Biochemist: The target is an NB-ARC domain-containing protein from Gossypium.

Target sequence: MGGIGKTTLVKVVYSQIAPHFEGKSFLADVREVLEKCGLVSLQKQLLSQILFDESFNFYNVHEGKAIISQRLSHKKVLLVLDDVDNLQHLKCLVGKHDWFSLGSRIIVTTRDEHLLQYH

Starting binder: MKKETYEKLAKQAAELLEELGEYSAKPPKKDINEELLELKAEAEELSEEEIAKMLEELMEKFKDLGDVVAGVEYVGDKDNPKNKVFVILKPKED

Structure prediction before any mutation:
């Protein structure tokens, strides 16, 4: 067995603690998804995984943030953001206390040694 | 986990977490693998930007000690919201 990478570690942690949450979302390869599909796609993935509903029709980040806040404010949520290269993009997925119920957790990983470059 | 590795991580956590607020460094709980180390600090409510900065600093600070994930937890109550920030480490093996 080789060593454990950050993505492998976060999957282990996720599987161990996820049963304690009312909703869970694992957003894999965030950097790649943002490059290819954009922030609205991540918002839809988050909503789909937590609510098990793929019928969300919105086309901009501000609508996505409003829906997340409206639908998830009463849920204890576990959110994983895997392979993030710019934590400032979290503003679209991570809000203040009124976005998720108390006890909610957000976990992130990165792969770059010079982590979290600003644009 | 080796005791010396734990003590080194706790010292580094103390330095960073004192800058961010109240902290604790505790052995891993039963519901997290015993080979993992969890380090936490409690702070007043953080803005989205402060969360991003804090997570960046935690991951940078601990990156050389093993595999690291960092996170934030929403705690307190609606009249007194607070955040906990945490790091979960898989220390390097000898």
């Amino acid at each position: 067995m080789g060593g454990i990478g950050k993505t492998t570690l976060v999957k282990v942690v996720y599987s161990q603690i996820a049963p304690h949450f009312e909703g869970k979302s694992f957003l894999a390869d965030v950097r790649e998804v943002l490059e290819k599909c954009g922030l609205v796609s991540l918002q839809k993935q988050l909503l789909s995984q937590i609510l098990f509903d793929e019928s969300f029709n919105f086309y901009n980040v501000h609508e996505g943030k409003a829906i997340i806040s409206q639908r998830l404010s009463h849920k204890k949520v576990l959110l994983v953001l895997d392979d993030v290269d710019n934590l400032q993009h979290l503003k679209c997925l991570v809000g203040k206390h009124d976005w998720f119920s108390l006890g909610s957790r957000i976990i992130v990983t990165t792969r770059d040694e010079h982590l979290l470059q600003y644009h | 986990m080796k005791k010396e590795t734990y003590e080194k991580l706790a010292k580094q956590a103390a330095e960073l977490l004192e800058e961010l607020g109240e902290y604790s460094a505790k052995p891993p709980k039963k519901d997290i693998n015993e080979e993992l180390l969890e380090l936490k600090a409690e702070a007043e409510e953080l803005s989205e930007e402060e969360i991003a900065k804090m997570l960046e600093e935690l991951m940078e600070k601990f990156k050389d000690l093993g595999d690291v994930v960092a996170g934030v937890e929403y705690v307190g109550d609606k009249d007194n919201p607070k955040n906990k920030v945490f790091v979960i480490l898989k220390p390097k093996e000898d």

Structural biologist: Every structure and binding outcome here is computed, not measured.

Biochemist: Would D67Y+Y74F make the binder better or worse?

Structural biologist: Far worse, by prediction. Binder D67 lay against target I4, G5 and L9, while Y74 hydrogen-bonded to the target's G95 backbone. Phenylalanine lacks tyrosine's hydroxyl, but the variant can't be placed reliably, so the cause is uncertain.

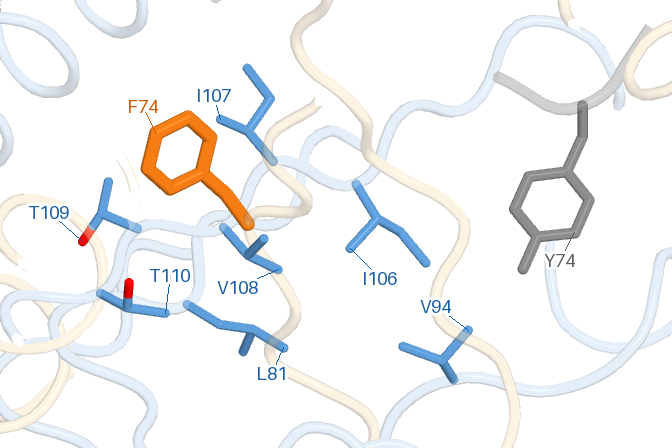
Y74F overlaid on the earlier pose near target V94 and I106, with the old side chain gray, the new orange and target residues blue. Each close-up shows one of several predicted models, with close polar atoms joined by dashes; the description keeps to bonds found in a majority of the models.

Biochemist: True or false: E45Q+E48Q+D67E+N83I weakens binding.

Structural biologist: True, it's predicted weaker. Binder Q48 gains a hydrogen bond to target G95, but position 45 leaves target H97, and binder K82 loses its backbone bond there. E67 retains only target L9. Loosening around H97 may outweigh the gain.

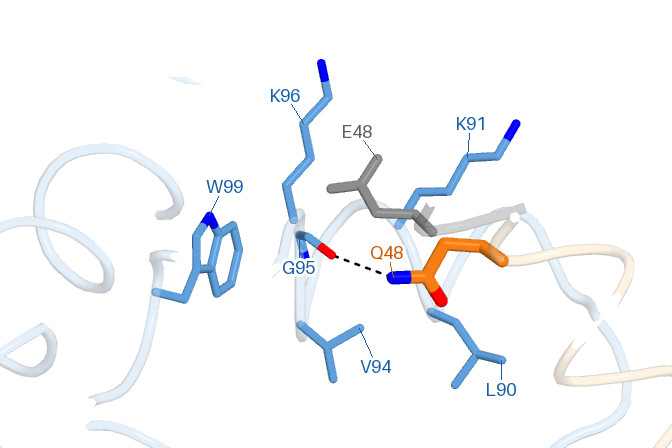
E48Q beside target K91 and G95.

Biochemist: Does L55Q+K90D weaken or strengthen binding?

Structural biologist: It sharply weakens predicted binding, leaving no dependable placement. Binder L55 met target V108, and K90 met target I4. Glutamine and aspartate plausibly suit those greasy partners less well.

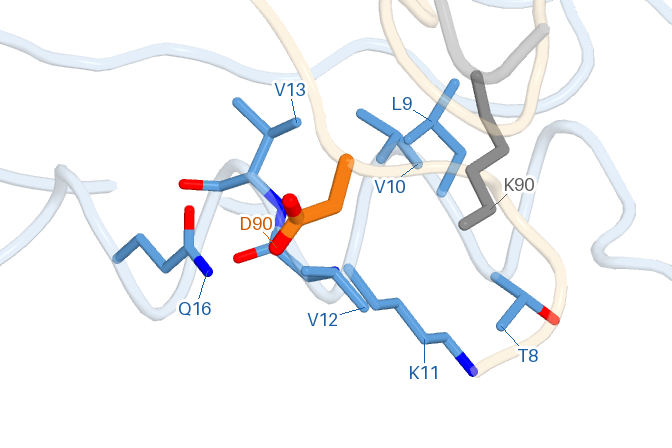
K90D overlaid on the earlier pose near target L9 and V13.

Biochemist: Should I order A52I+M59F+E60K+D67E?

Structural biologist: Predicted binding improves, so this becomes the working design. Binder I52 reaches beyond target L87 to Q88 and K91, and F59 adds target L115 to methionine's V108, T109 and T110. K60 has no stable partner, E67 keeps only target G5, and binder L55 leaves target V108. Fuller hydrophobic packing may explain it, though no mutation is isolated.

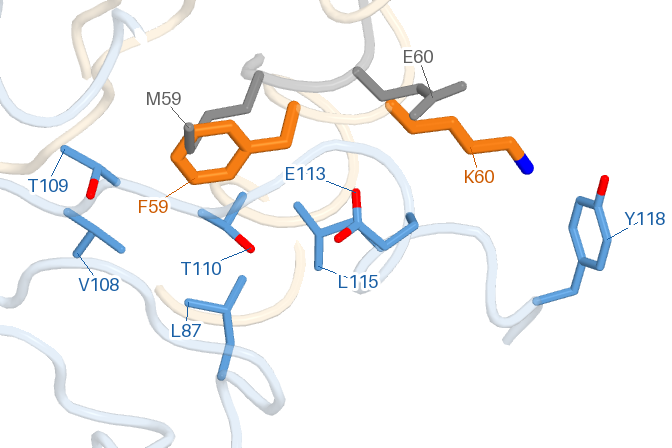
M59F and E60K near target V108, T110 and L115.

Biochemist: True or false: I52E+E67D+Y74F makes a weaker binder.

Structural biologist: True, much weaker in the model. Binder E52 hydrogen-bonds to the target's Q88 backbone but loses K91, and D67 only grazes the target. F74 keeps its strand pairing but loses the bond to target G95 and contact with K96 and F100. Both rounds with Y74F fare badly, suggesting the hydroxyl matters.

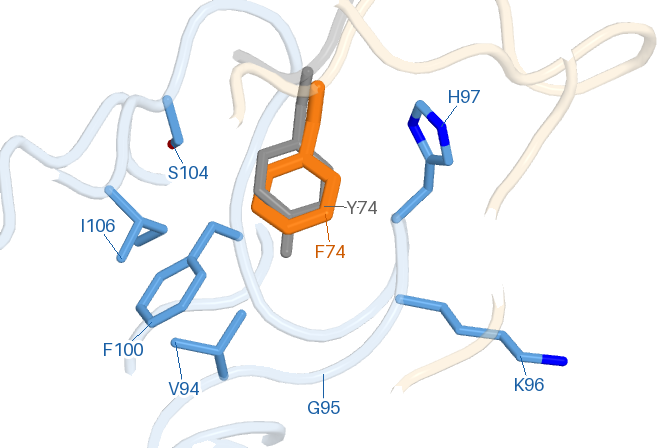
Y74F among target G95, K96, H97 and F100.

Biochemist: Which way does I32V+K82W move binding?

Structural biologist: Far down, computationally, with no trustworthy pose. Binder I32 and K82 made backbone hydrogen bonds to target Q16 and H97. Valine and tryptophan could make those too, so the contacts don't explain it.

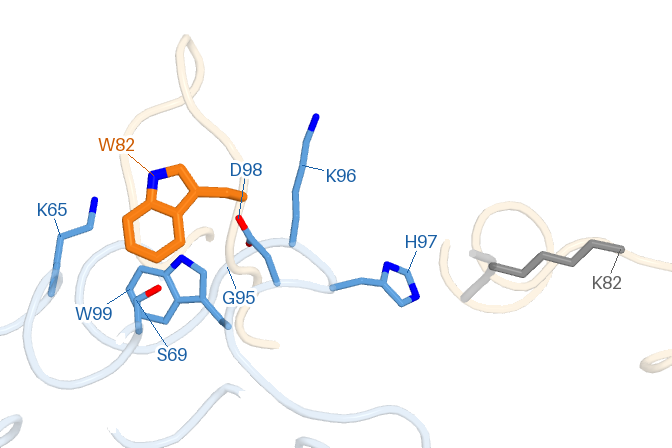
K82W overlaid on the earlier pose near target K96 and H97.

Biochemist: Is E45Y+E49W better or worse than the working design?

Structural biologist: The prediction is far worse. Binder Y45 still touches target H97 but loses glutamate's hydrogen bond. W49 gives up the salt bridge to target K91 and merely brushes it. Aromatic bulk seems a poor substitute for these polar pairings.

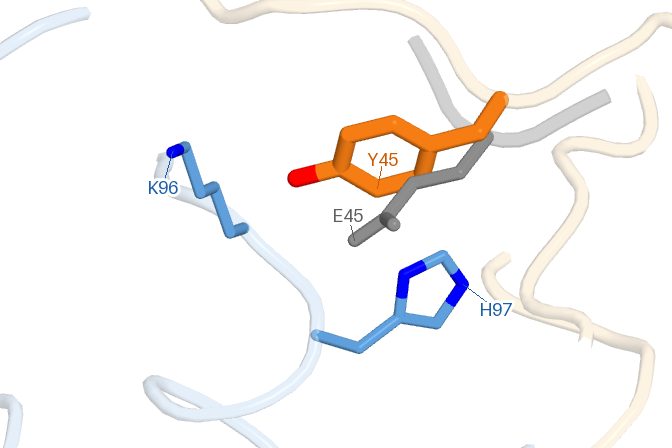
E45Y beside target K96 and H97.

Biochemist: True or false: I32T+E73Q+N83D weakens binding.

Structural biologist: True, heavily so in the prediction, and the placement is uncertain. Neutral glutamine can't sustain binder E73's salt bridge with target R105. That's one candidate, but the binder residues near target Q16 and H97 change too.

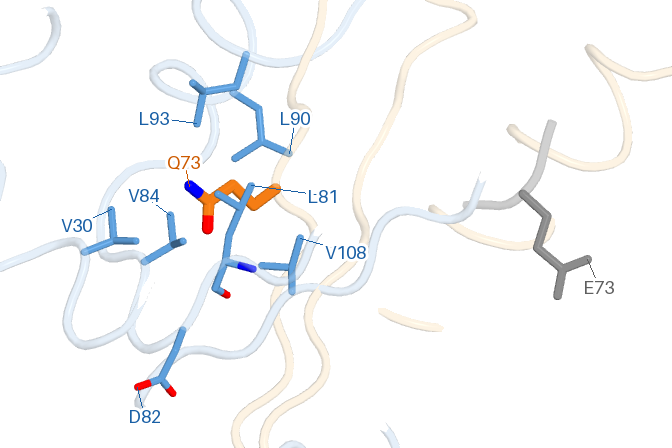
E73Q overlaid on the earlier pose near target L81 and V108.

Biochemist: Does E48K+E56A+F59I+A70R strengthen or weaken it?

Structural biologist: Expected binding weakens greatly, without a credible pose. Binder E48 touched target G95, E56 touched target L87, and F59 covered the patch around target V108. Binder A70 paired its backbone with V108, where a long, charged arginine might fit poorly.

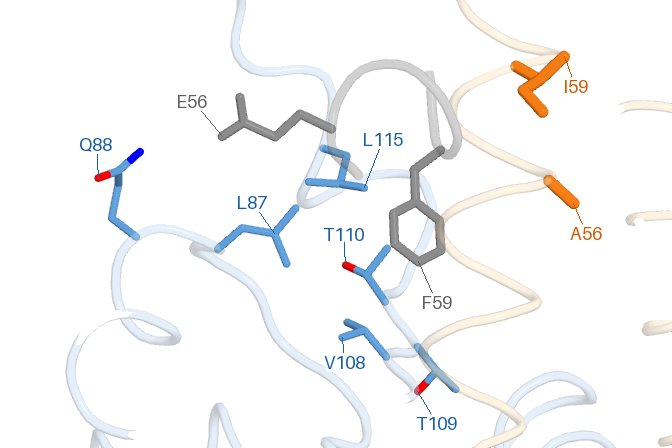
F59I and E56A overlaid on the earlier pose near target L87, V108 and L115.

Biochemist: Is I32N+E67I worth ordering?

Structural biologist: Predicted binding drops steeply, and no pose is convincing. Binder I32 bonded to target Q16, and E67 rested against target G5. Every replacement of I32 accompanies a large loss, perhaps because it supports its loop, but it never changes alone.

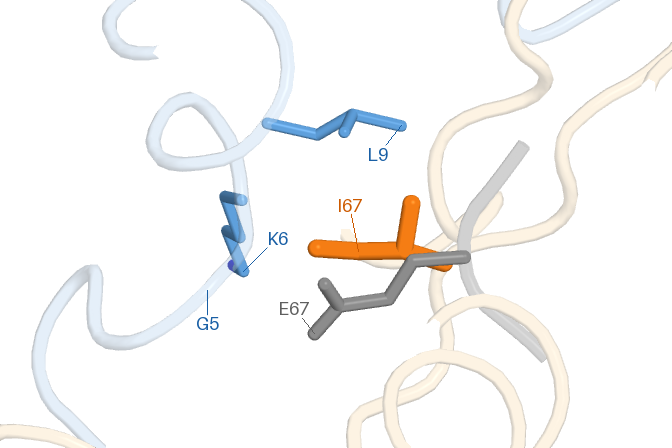
E67I near target G5, K6 and L9.

Biochemist: True or false: G71S+D77F reduces binding.

Structural biologist: True, by a wide computed margin, with no reliable docking. Binder G71 only skimmed target I106 and I107, and D77 skimmed target L102. Such light contacts don't explain it, though glycine may leave needed room.

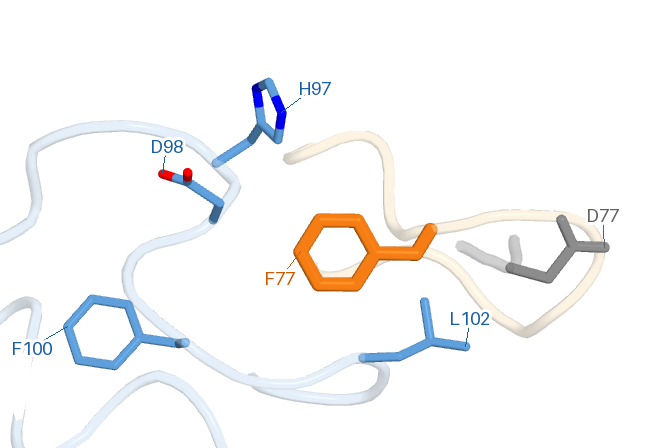
D77F near target H97, F100 and L102.

Biochemist: Does E45G+F59L+V75S+D94N weaken or strengthen binding?

Structural biologist: It's predicted to weaken greatly. The pose shifts, and binder G45 and K82 both lose their hold on target H97. L59 only brushes phenylalanine's patch, S75 stays marginal, and N94 has no lasting contact. Losing the H97 anchor may contribute.

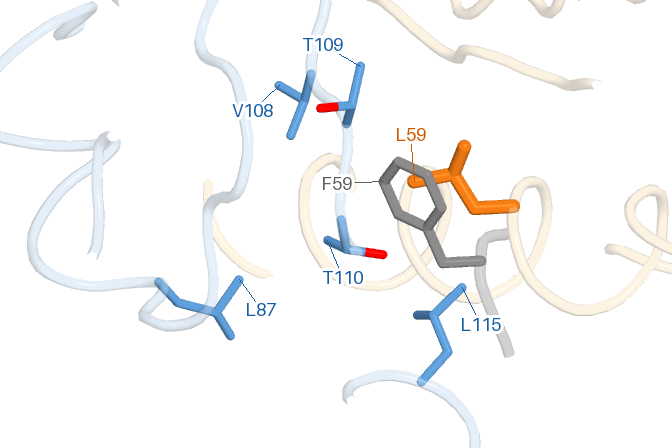
F59L near target V108, T110 and L115.

Biochemist: And F59L+V69A+I88Y, better or worse?

Structural biologist: Better, by prediction, and it's the new working design. Binder Y88 keeps target V13, adds I107 and hydrogen-bonds to R105, suiting a spot that is both greasy and polar. The smaller L59 and A69 touch less, while binder L36 gains target V13 and L55 regains target V108. Perhaps the combination lets the binder settle differently. F59L also appeared in the previous round, so its company matters.

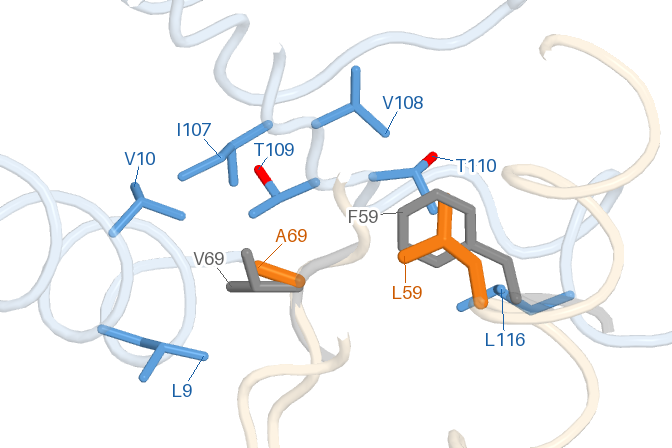
F59L and V69A near target L9, V10, I107 and T110.

Biochemist: True or false: I52L+N83D+Y88I makes a weaker binder.

Structural biologist: True, far weaker as modelled, with no settled pose. Isoleucine can't reproduce binder Y88's hydrogen bond to target R105. Binder N83's bond to target H97 and I52's fit around target L87 are also at risk, so the cause is unresolved.

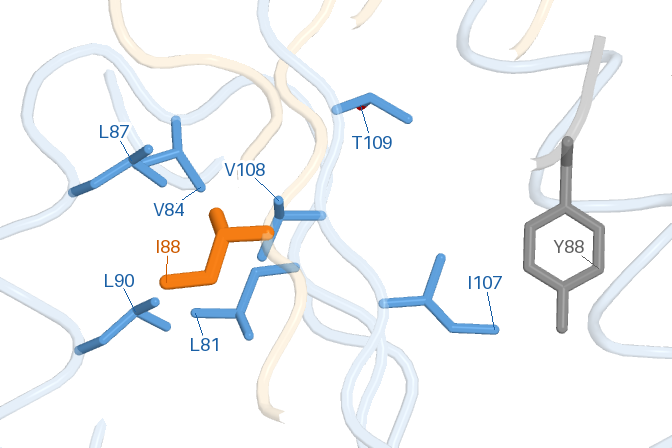
Y88I overlaid on the earlier pose near target I107 and V108.

Biochemist: What does L36Y+K60V+Y88R+K90G do to binding?

Structural biologist: It weakens it in the model. Binder Y36 loses target V13 and only grazes L9, V60 loses target L116, and G90 stays peripheral. R88 keeps target V13 but loses I107 and the bond to R105. Binder E38's salt bridge to R105 also goes, and binder K40 comes near it. Positive charge there is probably unwelcome.

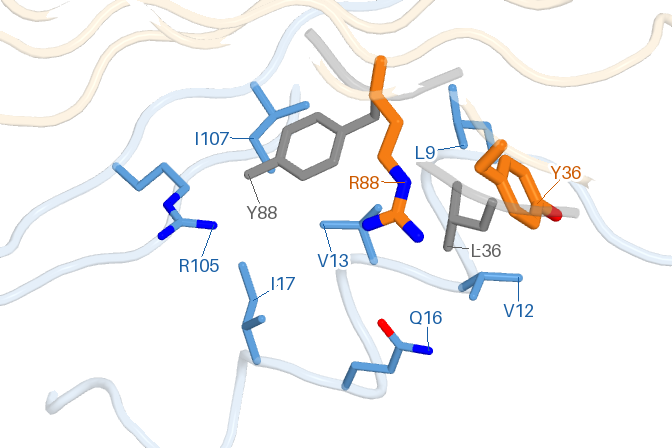
Y88R and L36Y near target L9, V13, R105 and I107.

Biochemist: Would V72Y+E73L bind better or worse?

Structural biologist: Much worse, the prediction says, and it can't be positioned with confidence. Binder V72 paired with and nestled against target I106, where tyrosine may be too large. Leucine also removes binder E73's salt bridge to target R105.

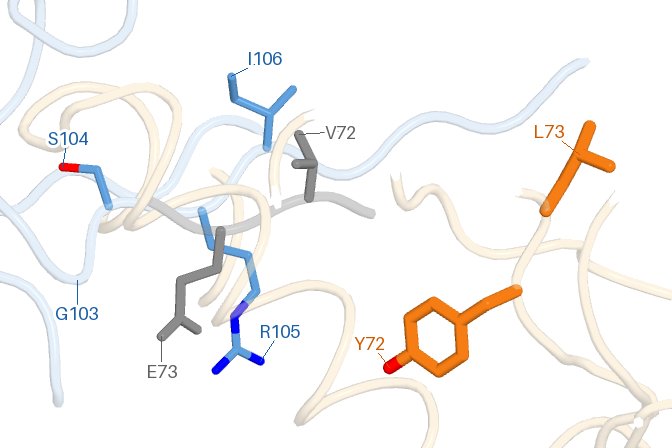
E73L and V72Y overlaid on the earlier pose near target R105 and I106.

Biochemist: True or false: A25E+L36I weakens binding.

Structural biologist: False, predicted binding strengthens, and both mutations join the working design. Binder I36 keeps target L9 and V13 and adds V12, so its branched shape may suit that hydrophobic helix face. Position 25 has no consistent target contact either way, though an indirect effect is possible.

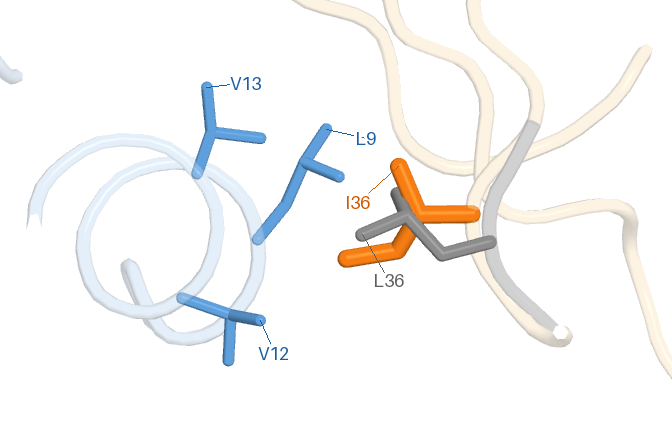
L36I against target L9, V12 and V13.

Biochemist: Does E49R+I52L+G76F strengthen or weaken binding?

Structural biologist: It weakens computed binding a great deal. The pose moves, and none of the new residues holds the target. Binder I52's contacts around target L87 vanish, as do the salt bridges from binder E49 to target K91 and binder E38 to target R105. Arginine facing K91 would plausibly be repelled.

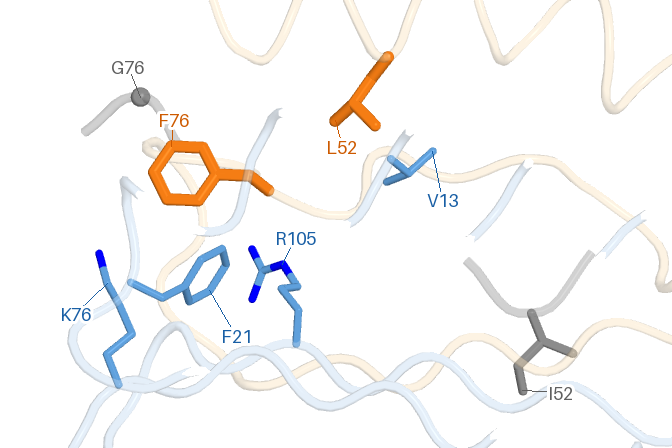
I52L and G76F, with the old binder overlaid on the new pose, near target V13, F21 and R105.

Biochemist: Should I order K40M+L59F?

Structural biologist: Predicted binding falls a long way, with no clear pose. Binder K40 had no stable partner, and L59 touched target L115. Phenylalanine was accommodated earlier, so it may no longer fit its surroundings, or K40M may be responsible.

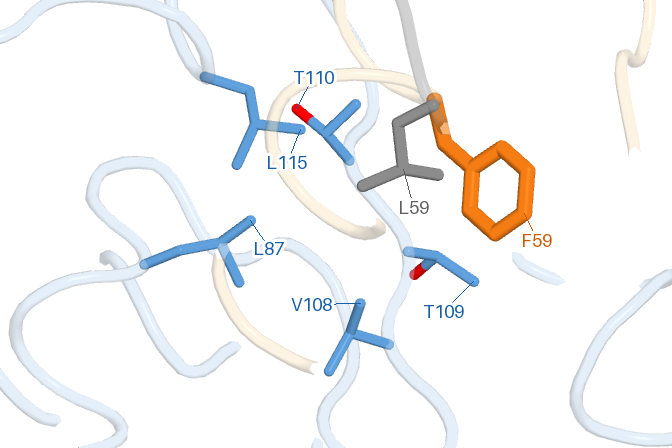
L59F overlaid on the earlier pose near target V108 and L115.

Biochemist: Which design is best overall?

Structural biologist: The one carrying A25E+L36I+A52I+M59L+E60K+D67E+V69A+I88Y relative to the start. It's predicted to bind far better, with a confidently modelled interface.

Final binder: MKKETYEKLAKQAAELLEELGEYSEKPPKKDINEEILELKAEAEELSEEEIIKMLEELLKKFKDLGEVAAGVEYVGDKDNPKNKVFVYLKPKED

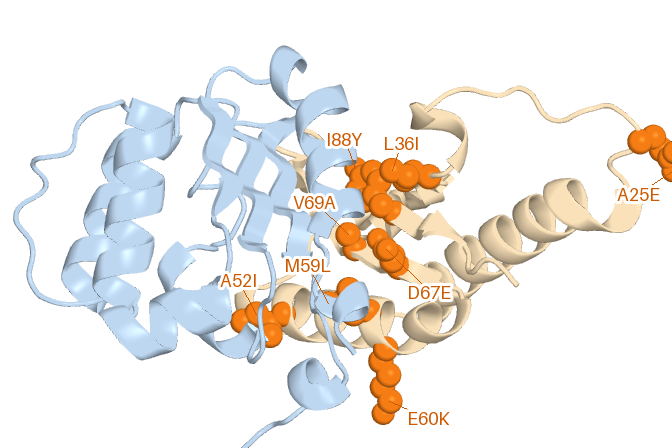
The whole final complex, with the target pale blue, the binder pale orange and side chains that differ from the start as orange spheres.

Biochemist: So what does this target want from a binder?

Structural biologist: The predictions favor a strand whose backbone, at binder A70, V72 and Y74, pairs with target G103 through V108. They favor hydrophobic side chains on either side: binder I36 against target L9, V12 and V13, and binder I52, L55 and L59 against target L87, V108 and L115. Tyrosine suits binder positions 74 and 88, combining packing with hydrogen bonds to target G95 and R105. Acids suit the target's basic residues, with binder E38 and E73 at R105 and E49 at K91, while binder E45 and the K82 backbone hold target H97.

They disfavor positive charge facing target R105 or K91, removing those acids or tyrosine hydroxyls, adding bulk at binder positions 70 to 72, and replacing binder I32 or I52. Since every round combines mutations, each single-position preference remains an inference.